Tuning a nanobody against an Actinomycetes endo-beta-N-acetylglucosaminidase

The target is mannosyl-glycoprotein endo-beta-N-acetylglucosaminidase from Actinomycetes, or possibly one domain of it: MPDAAVPAAQCTLPGSGFTLTGEQITNARIIAQIALDRGLPQRAVVIALATAMQESRLRNIDYGDRDSLGLFQQRPSQGWGTPQQVQDPAYAAGKFYDHLVQVPDWPTRRLTDAAQIVQRSGFPEAYQKHEVMAVELAAALAHGDLACS

The starting nanobody, numbered sequentially along its chain: QVQLVESGGGSVQAGGSLRLSCAASGSVSSFSAIGWFRQAPGKEREGVAALKLLFDDTYYANSVKGRFTVSLDNAKNTVYLQMNSLKPEDTALYYCAALRKLRGGETSRDNDIYWGQGTQVTVSA

In silico complex, binder last:
Amino acid sequence: MPDAAVPAAQCTLPGSGFTLTGEQITNARIIAQIALDRGLPQRAVVIALATAMQESRLRNIDYGDRDSLGLFQQRPSQGWGTPQQVQDPAYAAGKFYDHLVQVPDWPTRRLTDAAQIVQRSGFPEAYQKHEVMAVELAAALAHGDLACS
Amino acid sequence: QVQLVESGGGSVQAGGSLRLSCAASGSVSSFSAIGWFRQAPGKEREGVAALKLLFDDTYYANSVKGRFTVSLDNAKNTVYLQMNSLKPEDTALYYCAALRKLRGGETSRDNDIYWGQGTQVTVSA
């Protein structure tokens, strides 16, 4: 059954208490699916979700820091793709994973260190606060049973 | 061009407080982020605290968490850094910096980062 139905207005993760909109969940599902399609471990999804939450609040935004755009705030001027490509959630997740797998020891590194190597942000520790939410969300997505009100 | 002007630096004894101000010549609504960096002699510039204006979020370096507070006065286009419980290690030149916000139709330019001239903070033992 295609799961194209938009989730309800809000979902709450029971452990962290974090609340997600249908837009955020739709994007999170795309991020998780791209990792699955590439045979990447669950740790990749966790890092990607935490990164996108920090960068865009899991929204596919058309604005940002300088020319940064989309879920991962990727910059066309820095070789991430065209403005259109980096605002395609599947493309953006794919480019994130392309870089993540090049990070030495990325499955065992601290989340924020792996994300920072990929993103090269001015705030290297900013990703770490999202890890608990990202672990919980990735697990919920893997079971295919995320329930929303 | 946007100008950022820092003020409020000075000398203080350890344990003391200072408040830095960064006045922007244009509307802060044009920024995606604005915050504070510092550079001690012989060290690289490091981020201290910032406002992520896109999502009303804040960032603090671990070394200043709990002691420093960044805030914004929209009406005055001014960002503040309240520095409490100052330590000699906080001695540095403090810079205000801002990132230009762009929409998806706009072209990025090399100088979409704005920097102030800096204000000196000296904390004596």

Every structure and every effect on binding described here comes from computation, not from experiment.

Problem: Ile113, in the binder's CDR3 loop, rests against target Arg66. Does Ile113Phe make the nanobody bind better in the prediction?

Solution: No, it is predicted to bind worse, so the starting design remains the baseline. Phe113 only grazes Arg66, perhaps because a rigid ring fits here less well than a branched chain.

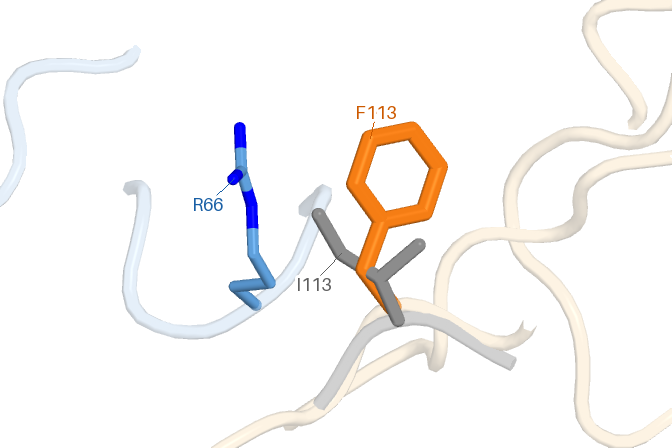
Ile113Phe beside target Arg66, with the old side chain gray, the new one orange and target residues blue. The close-ups each come from a single predicted structure, whose polar contacts are dashed; some don't hold up in repeat predictions, and the text doesn't count them.

Problem: Ser108, in CDR3, touches target Asp67 and hydrogen-bonds to target Arg75. Would the Ser108Val mutant hurt the binder's modelled grip?

Solution: Yes, it would greatly weaken predicted binding. The mutant cannot be placed reliably on the target, so its contacts are unknown. Losing the hydroxyl and adding a branched carbon may both matter.

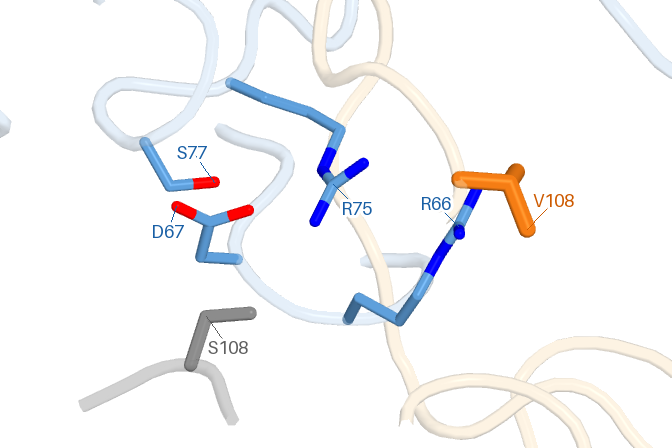
Ser108Val, overlaid on the baseline pose, near target Asp67 and Arg75.

Problem: The binder's Asp57, in CDR2, forms a salt bridge with the target's Arg57. Does Asp57Tyr give better predicted affinity than the baseline has?

Solution: No, far poorer predicted affinity, and no trustworthy binding arrangement emerges. A bulky neutral ring probably cannot stand in for the charge pair.

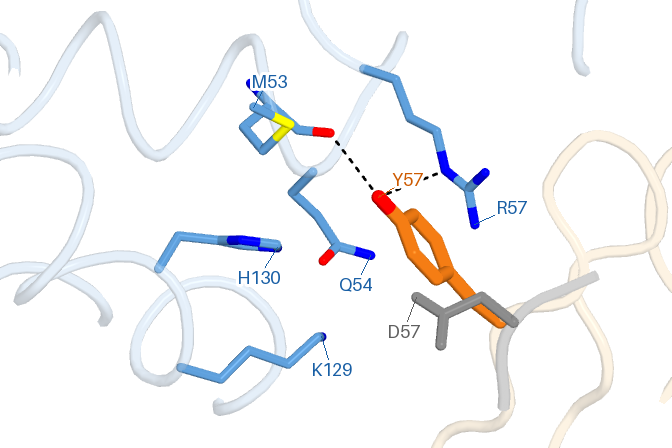
Asp57Tyr with target Gln54, Arg57 and Lys129.

Problem: Ser108Pro replaces the CDR3 serine that meets target Asp67 and Arg75. Does it reduce computed affinity?

Solution: Yes, computed affinity falls. Pro108 still touches Asp67 but makes no hydrogen bond to Arg75. Neither valine nor proline has a hydroxyl, which suggests that this bond is useful to the baseline.

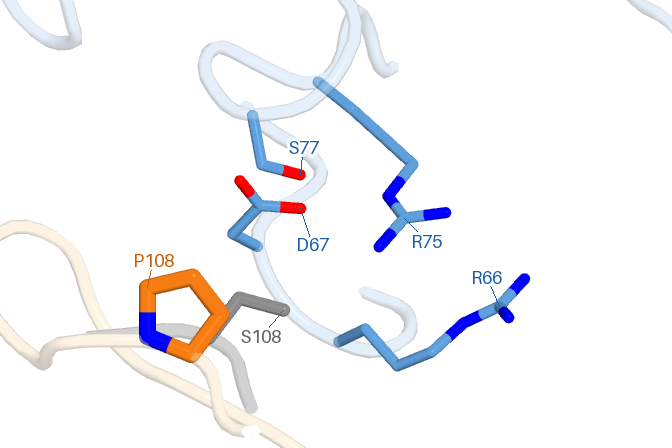
Ser108Pro with target Asp67 and Arg75.

Problem: Ala33, in CDR1, scarcely reaches target Asp65. True or false: compared with the baseline, Ala33Thr changes predicted binding very little.

Solution: False; predicted binding improves, and this mutant becomes the baseline. Thr33 hydrogen-bonds to Asp65, probably helping by giving another partner to an acid already held by binder Ser32 and Lys52.

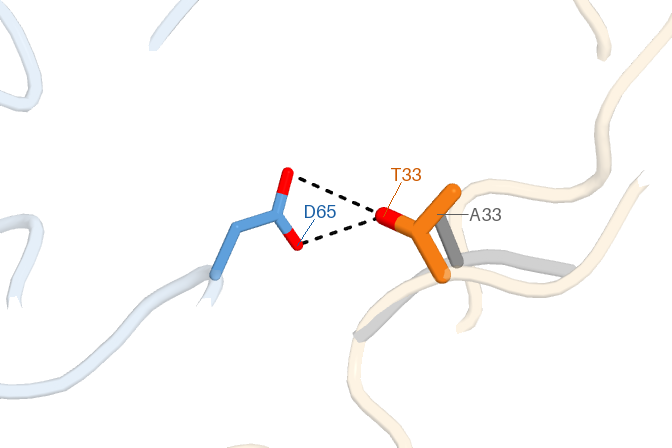
Ala33Thr beside target Asp65.

Problem: Gly104, in CDR3, makes a backbone-to-backbone hydrogen bond with target Asp62. Does Gly104Ala improve modelled binding?

Solution: Yes, modelled binding goes up, and the substitution is carried forward. Ala104 keeps the bond and nestles against target Asp62 and Leu69, while the binder's framework Asn62 gains a backbone hydrogen bond with target Glu125. The added methyl likely fills space that glycine leaves empty.

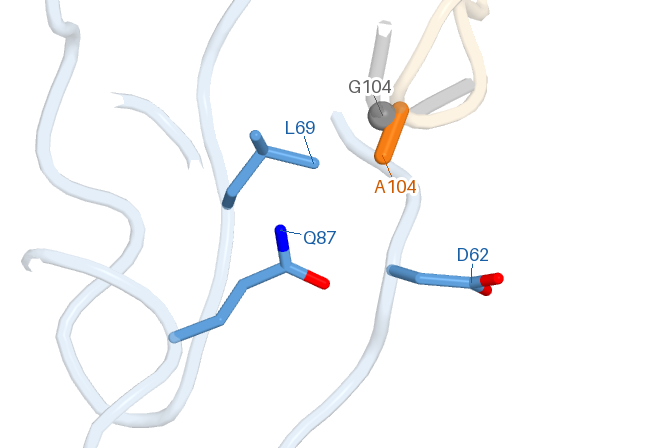
Gly104Ala with target Asp62, Leu69 and Gln87.

Problem: In the current baseline, binder Ile113 only brushes target Arg66. Would the Ile113Glu mutant hurt the binder's predicted grip?

Solution: No, it is predicted to improve it, and Glu113 joins the baseline. It forms a salt bridge with Arg66, although binder Ala104 loses its packing against target Asp62. Given the phenylalanine result, opposite charge seems to suit this arginine better than hydrophobic bulk.

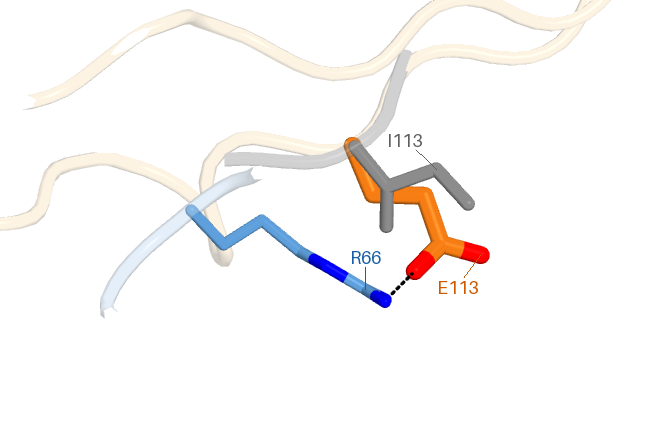
Ile113Glu beside target Arg66.

Problem: Binder Asp57 now forms salt bridges with target Arg57 and Lys129. Does Asp57Pro give better computed affinity than the baseline has?

Solution: No, much poorer computed affinity. Pro57 loses the bridges and hardly meets Arg57. Besides removing the charge, proline may strain the CDR2 backbone.

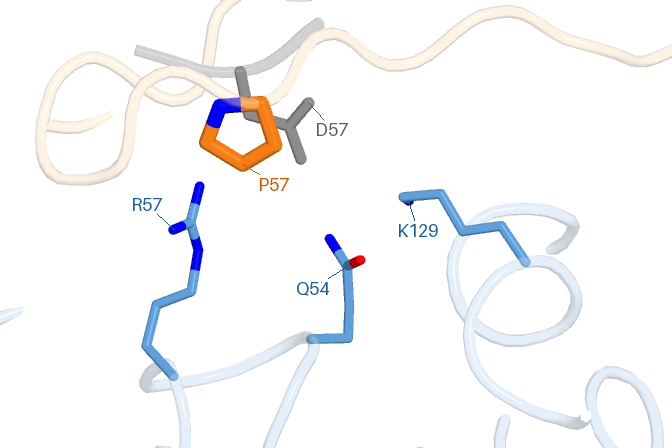
Asp57Pro with target Gln54, Arg57 and Lys129.

Problem: Phe55, in CDR2, lies against target Ser56 and Arg57. Does Phe55Tyr reduce predicted affinity?

Solution: No, it leaves predicted affinity about as is, and the baseline keeps Phe55. Tyr55 touches the same residues, and binder Ala104 regains its packing against target Asp62. The ring appears to do the work, with little added by the hydroxyl.

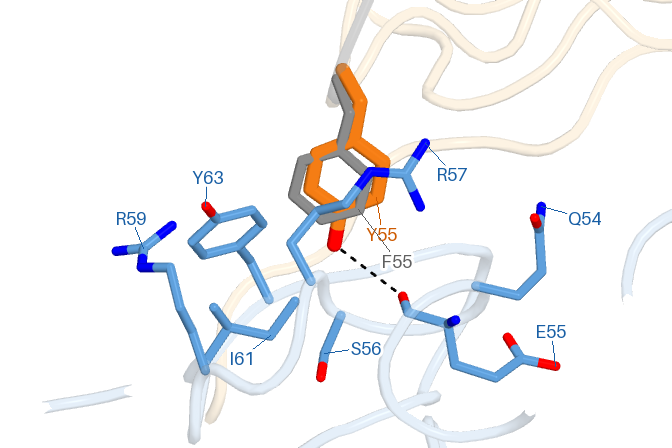
Phe55Tyr with target Glu55, Ser56 and Arg57.

Problem: Leu102, in CDR3, leans on target Arg66 and shares a backbone hydrogen bond with target Gly64. True or false: compared with the baseline, Leu102Glu changes modelled binding very little.

Solution: True, so Leu102 stays. Glu102 preserves these contacts, and binder Ala104 again packs against target Asp62. The new acid forms no salt bridge with Arg66, and the backbone bond needs no particular side chain, which may explain the tie.

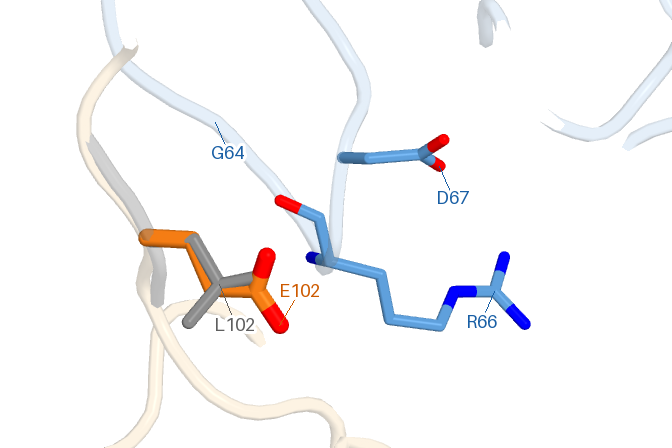
Leu102Glu with target Gly64, Arg66 and Asp67.

Problem: Asp112, in CDR3, also sits against target Arg66. Does Asp112Tyr make the nanobody bind better in the prediction?

Solution: No, it is predicted to bind far worse, and its position on the target becomes uncertain. A small acid may suit the arginine or support the loop's shape, but there are no reliable new contacts to settle the cause.

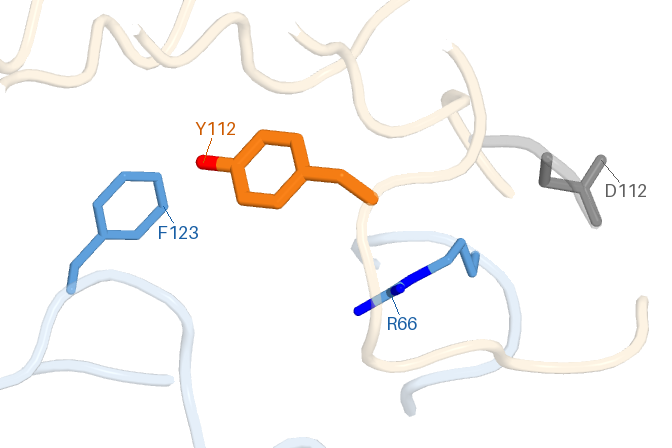
Asp112Tyr, overlaid on the baseline pose, near target Arg66 and Phe123.

Problem: Tyr59, in CDR2, contacts target Phe123, Glu125 and Ala126, and hydrogen-bonds to the Glu125 backbone. Would the Tyr59Asp mutant hurt the binder's expected grip?

Solution: No, binding is expected to hold roughly steady, and the baseline is unchanged. Asp59 still touches Phe123, hydrogen-bonds to target Gln54 and forms a salt bridge with target Lys129, while binder Phe55 picks up target Glu55. However, binder Thr33 and Phe37 lose contact with Phe123, and binder Lys52 loses its bridge to target Asp65. The gains and losses plausibly cancel.

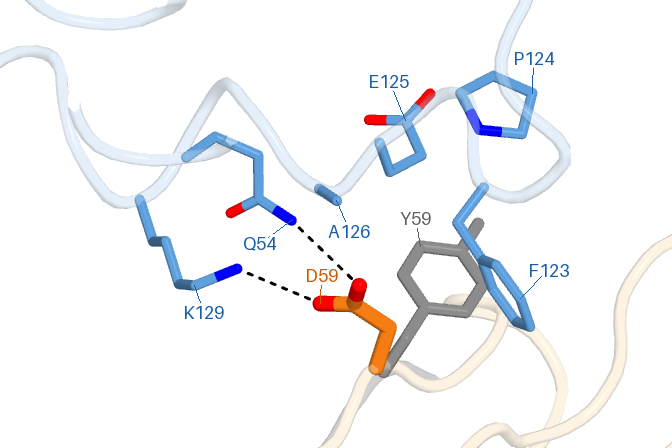
Tyr59Asp with target Gln54, Phe123, Glu125 and Lys129.

Problem: Asp57Val replaces the binder acid paired with target Arg57 and Lys129. Does it give better predicted affinity than the baseline has?

Solution: No, poorer predicted affinity. Val57 makes only glancing contact with Arg57. Binder Tyr59 trades its hydrogen bond to target Glu125 for bonding and packing with target Gln54, binder Phe55 gains target Glu55, and binder Thr33 and Phe37 lose target Phe123. Tyrosine, proline and valine all remove the negative charge, making that the likeliest shared cause.

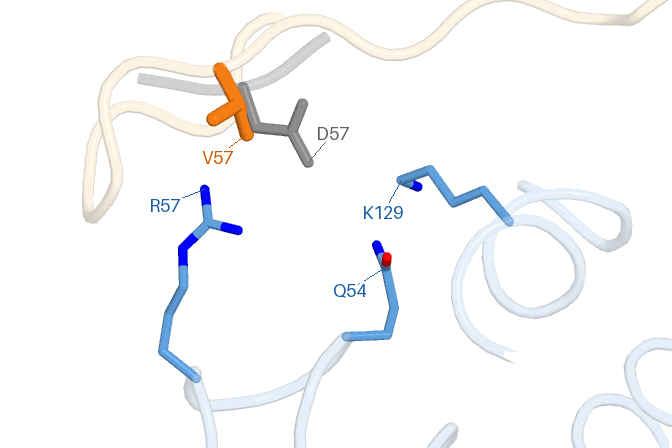
Asp57Val with target Gln54, Arg57 and Lys129.

Problem: Binder Ala104 bonds to the backbone of target Asp62 and touches target Leu69. Does Ala104Leu reduce computed affinity?

Solution: No, computed affinity stays about level, and Ala104 is retained. Leu104 keeps those contacts and adds packing against Asp62. A methyl seems enough to collect the benefit here, though there is room for more.

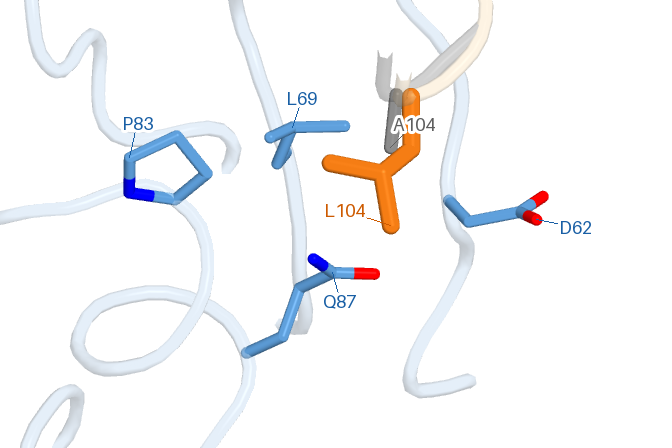
Ala104Leu with target Asp62, Leu69, Pro83 and Gln87.

Problem: Binder Tyr59 lies across target Phe123, Glu125 and Ala126. True or false: compared with the baseline, Tyr59Gln changes predicted binding very little.

Solution: True, and Tyr59 stays. Gln59 holds on to Phe123 and Ala126 but lets go of Glu125. Binder Phe55 and Leu102 gain contact with target Glu55 and Asp67, respectively, while binder Thr33 and Phe37 lose Phe123 and binder Asp57 loses its bridge to target Lys129. As with aspartate, the interface appears to compensate by rearranging.

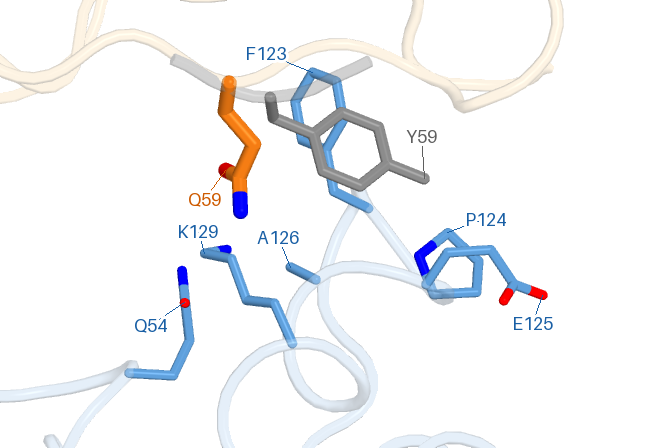
Tyr59Gln with target Phe123, Glu125, Ala126 and Lys129.

The best design carries Ala33Thr, Gly104Ala and Ile113Glu. It is predicted to bind far better than the starting nanobody, and its interface is modelled with confidence.

Final sequence: QVQLVESGGGSVQAGGSLRLSCAASGSVSSFSTIGWFRQAPGKEREGVAALKLLFDDTYYANSVKGRFTVSLDNAKNTVYLQMNSLKPEDTALYYCAALRKLRAGETSRDNDEYWGQGTQVTVSA

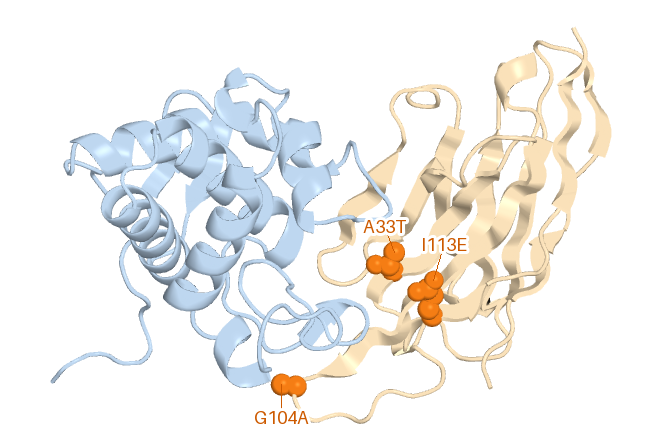
The final complex, with the target pale blue, the binder pale orange and the side chains changed from the start as orange spheres.

The predictions favor a binder that complements the target's charges. Target Asp65 takes hydrogen bonds from binder Ser32 and Thr33 and a salt bridge from Lys52, while target Asp62 pairs with binder Arg103. The basic patches favor acids: binder Asp57 facing target Arg57 and Lys129, and binder Asp112 and Glu113 beside target Arg66. Placement matters, since an acid at binder position 102 brings no clear gain.

In the modelled complex, binder residues 100, 102 and 104 bond to the backbone of target Arg66, Gly64 and Asp62. A hydrophobic side chain at 104 is favored against target Leu69, and alanine suffices. Binder position 55 accepts phenylalanine or tyrosine, and position 59 tolerates aspartate or glutamine. The predictions disfavor removing the binder's acid at 57, putting aromatic bulk at 112 or 113, and replacing Ser108 with valine or proline, although that serine is tested only in the starting design and is not among the final contacts.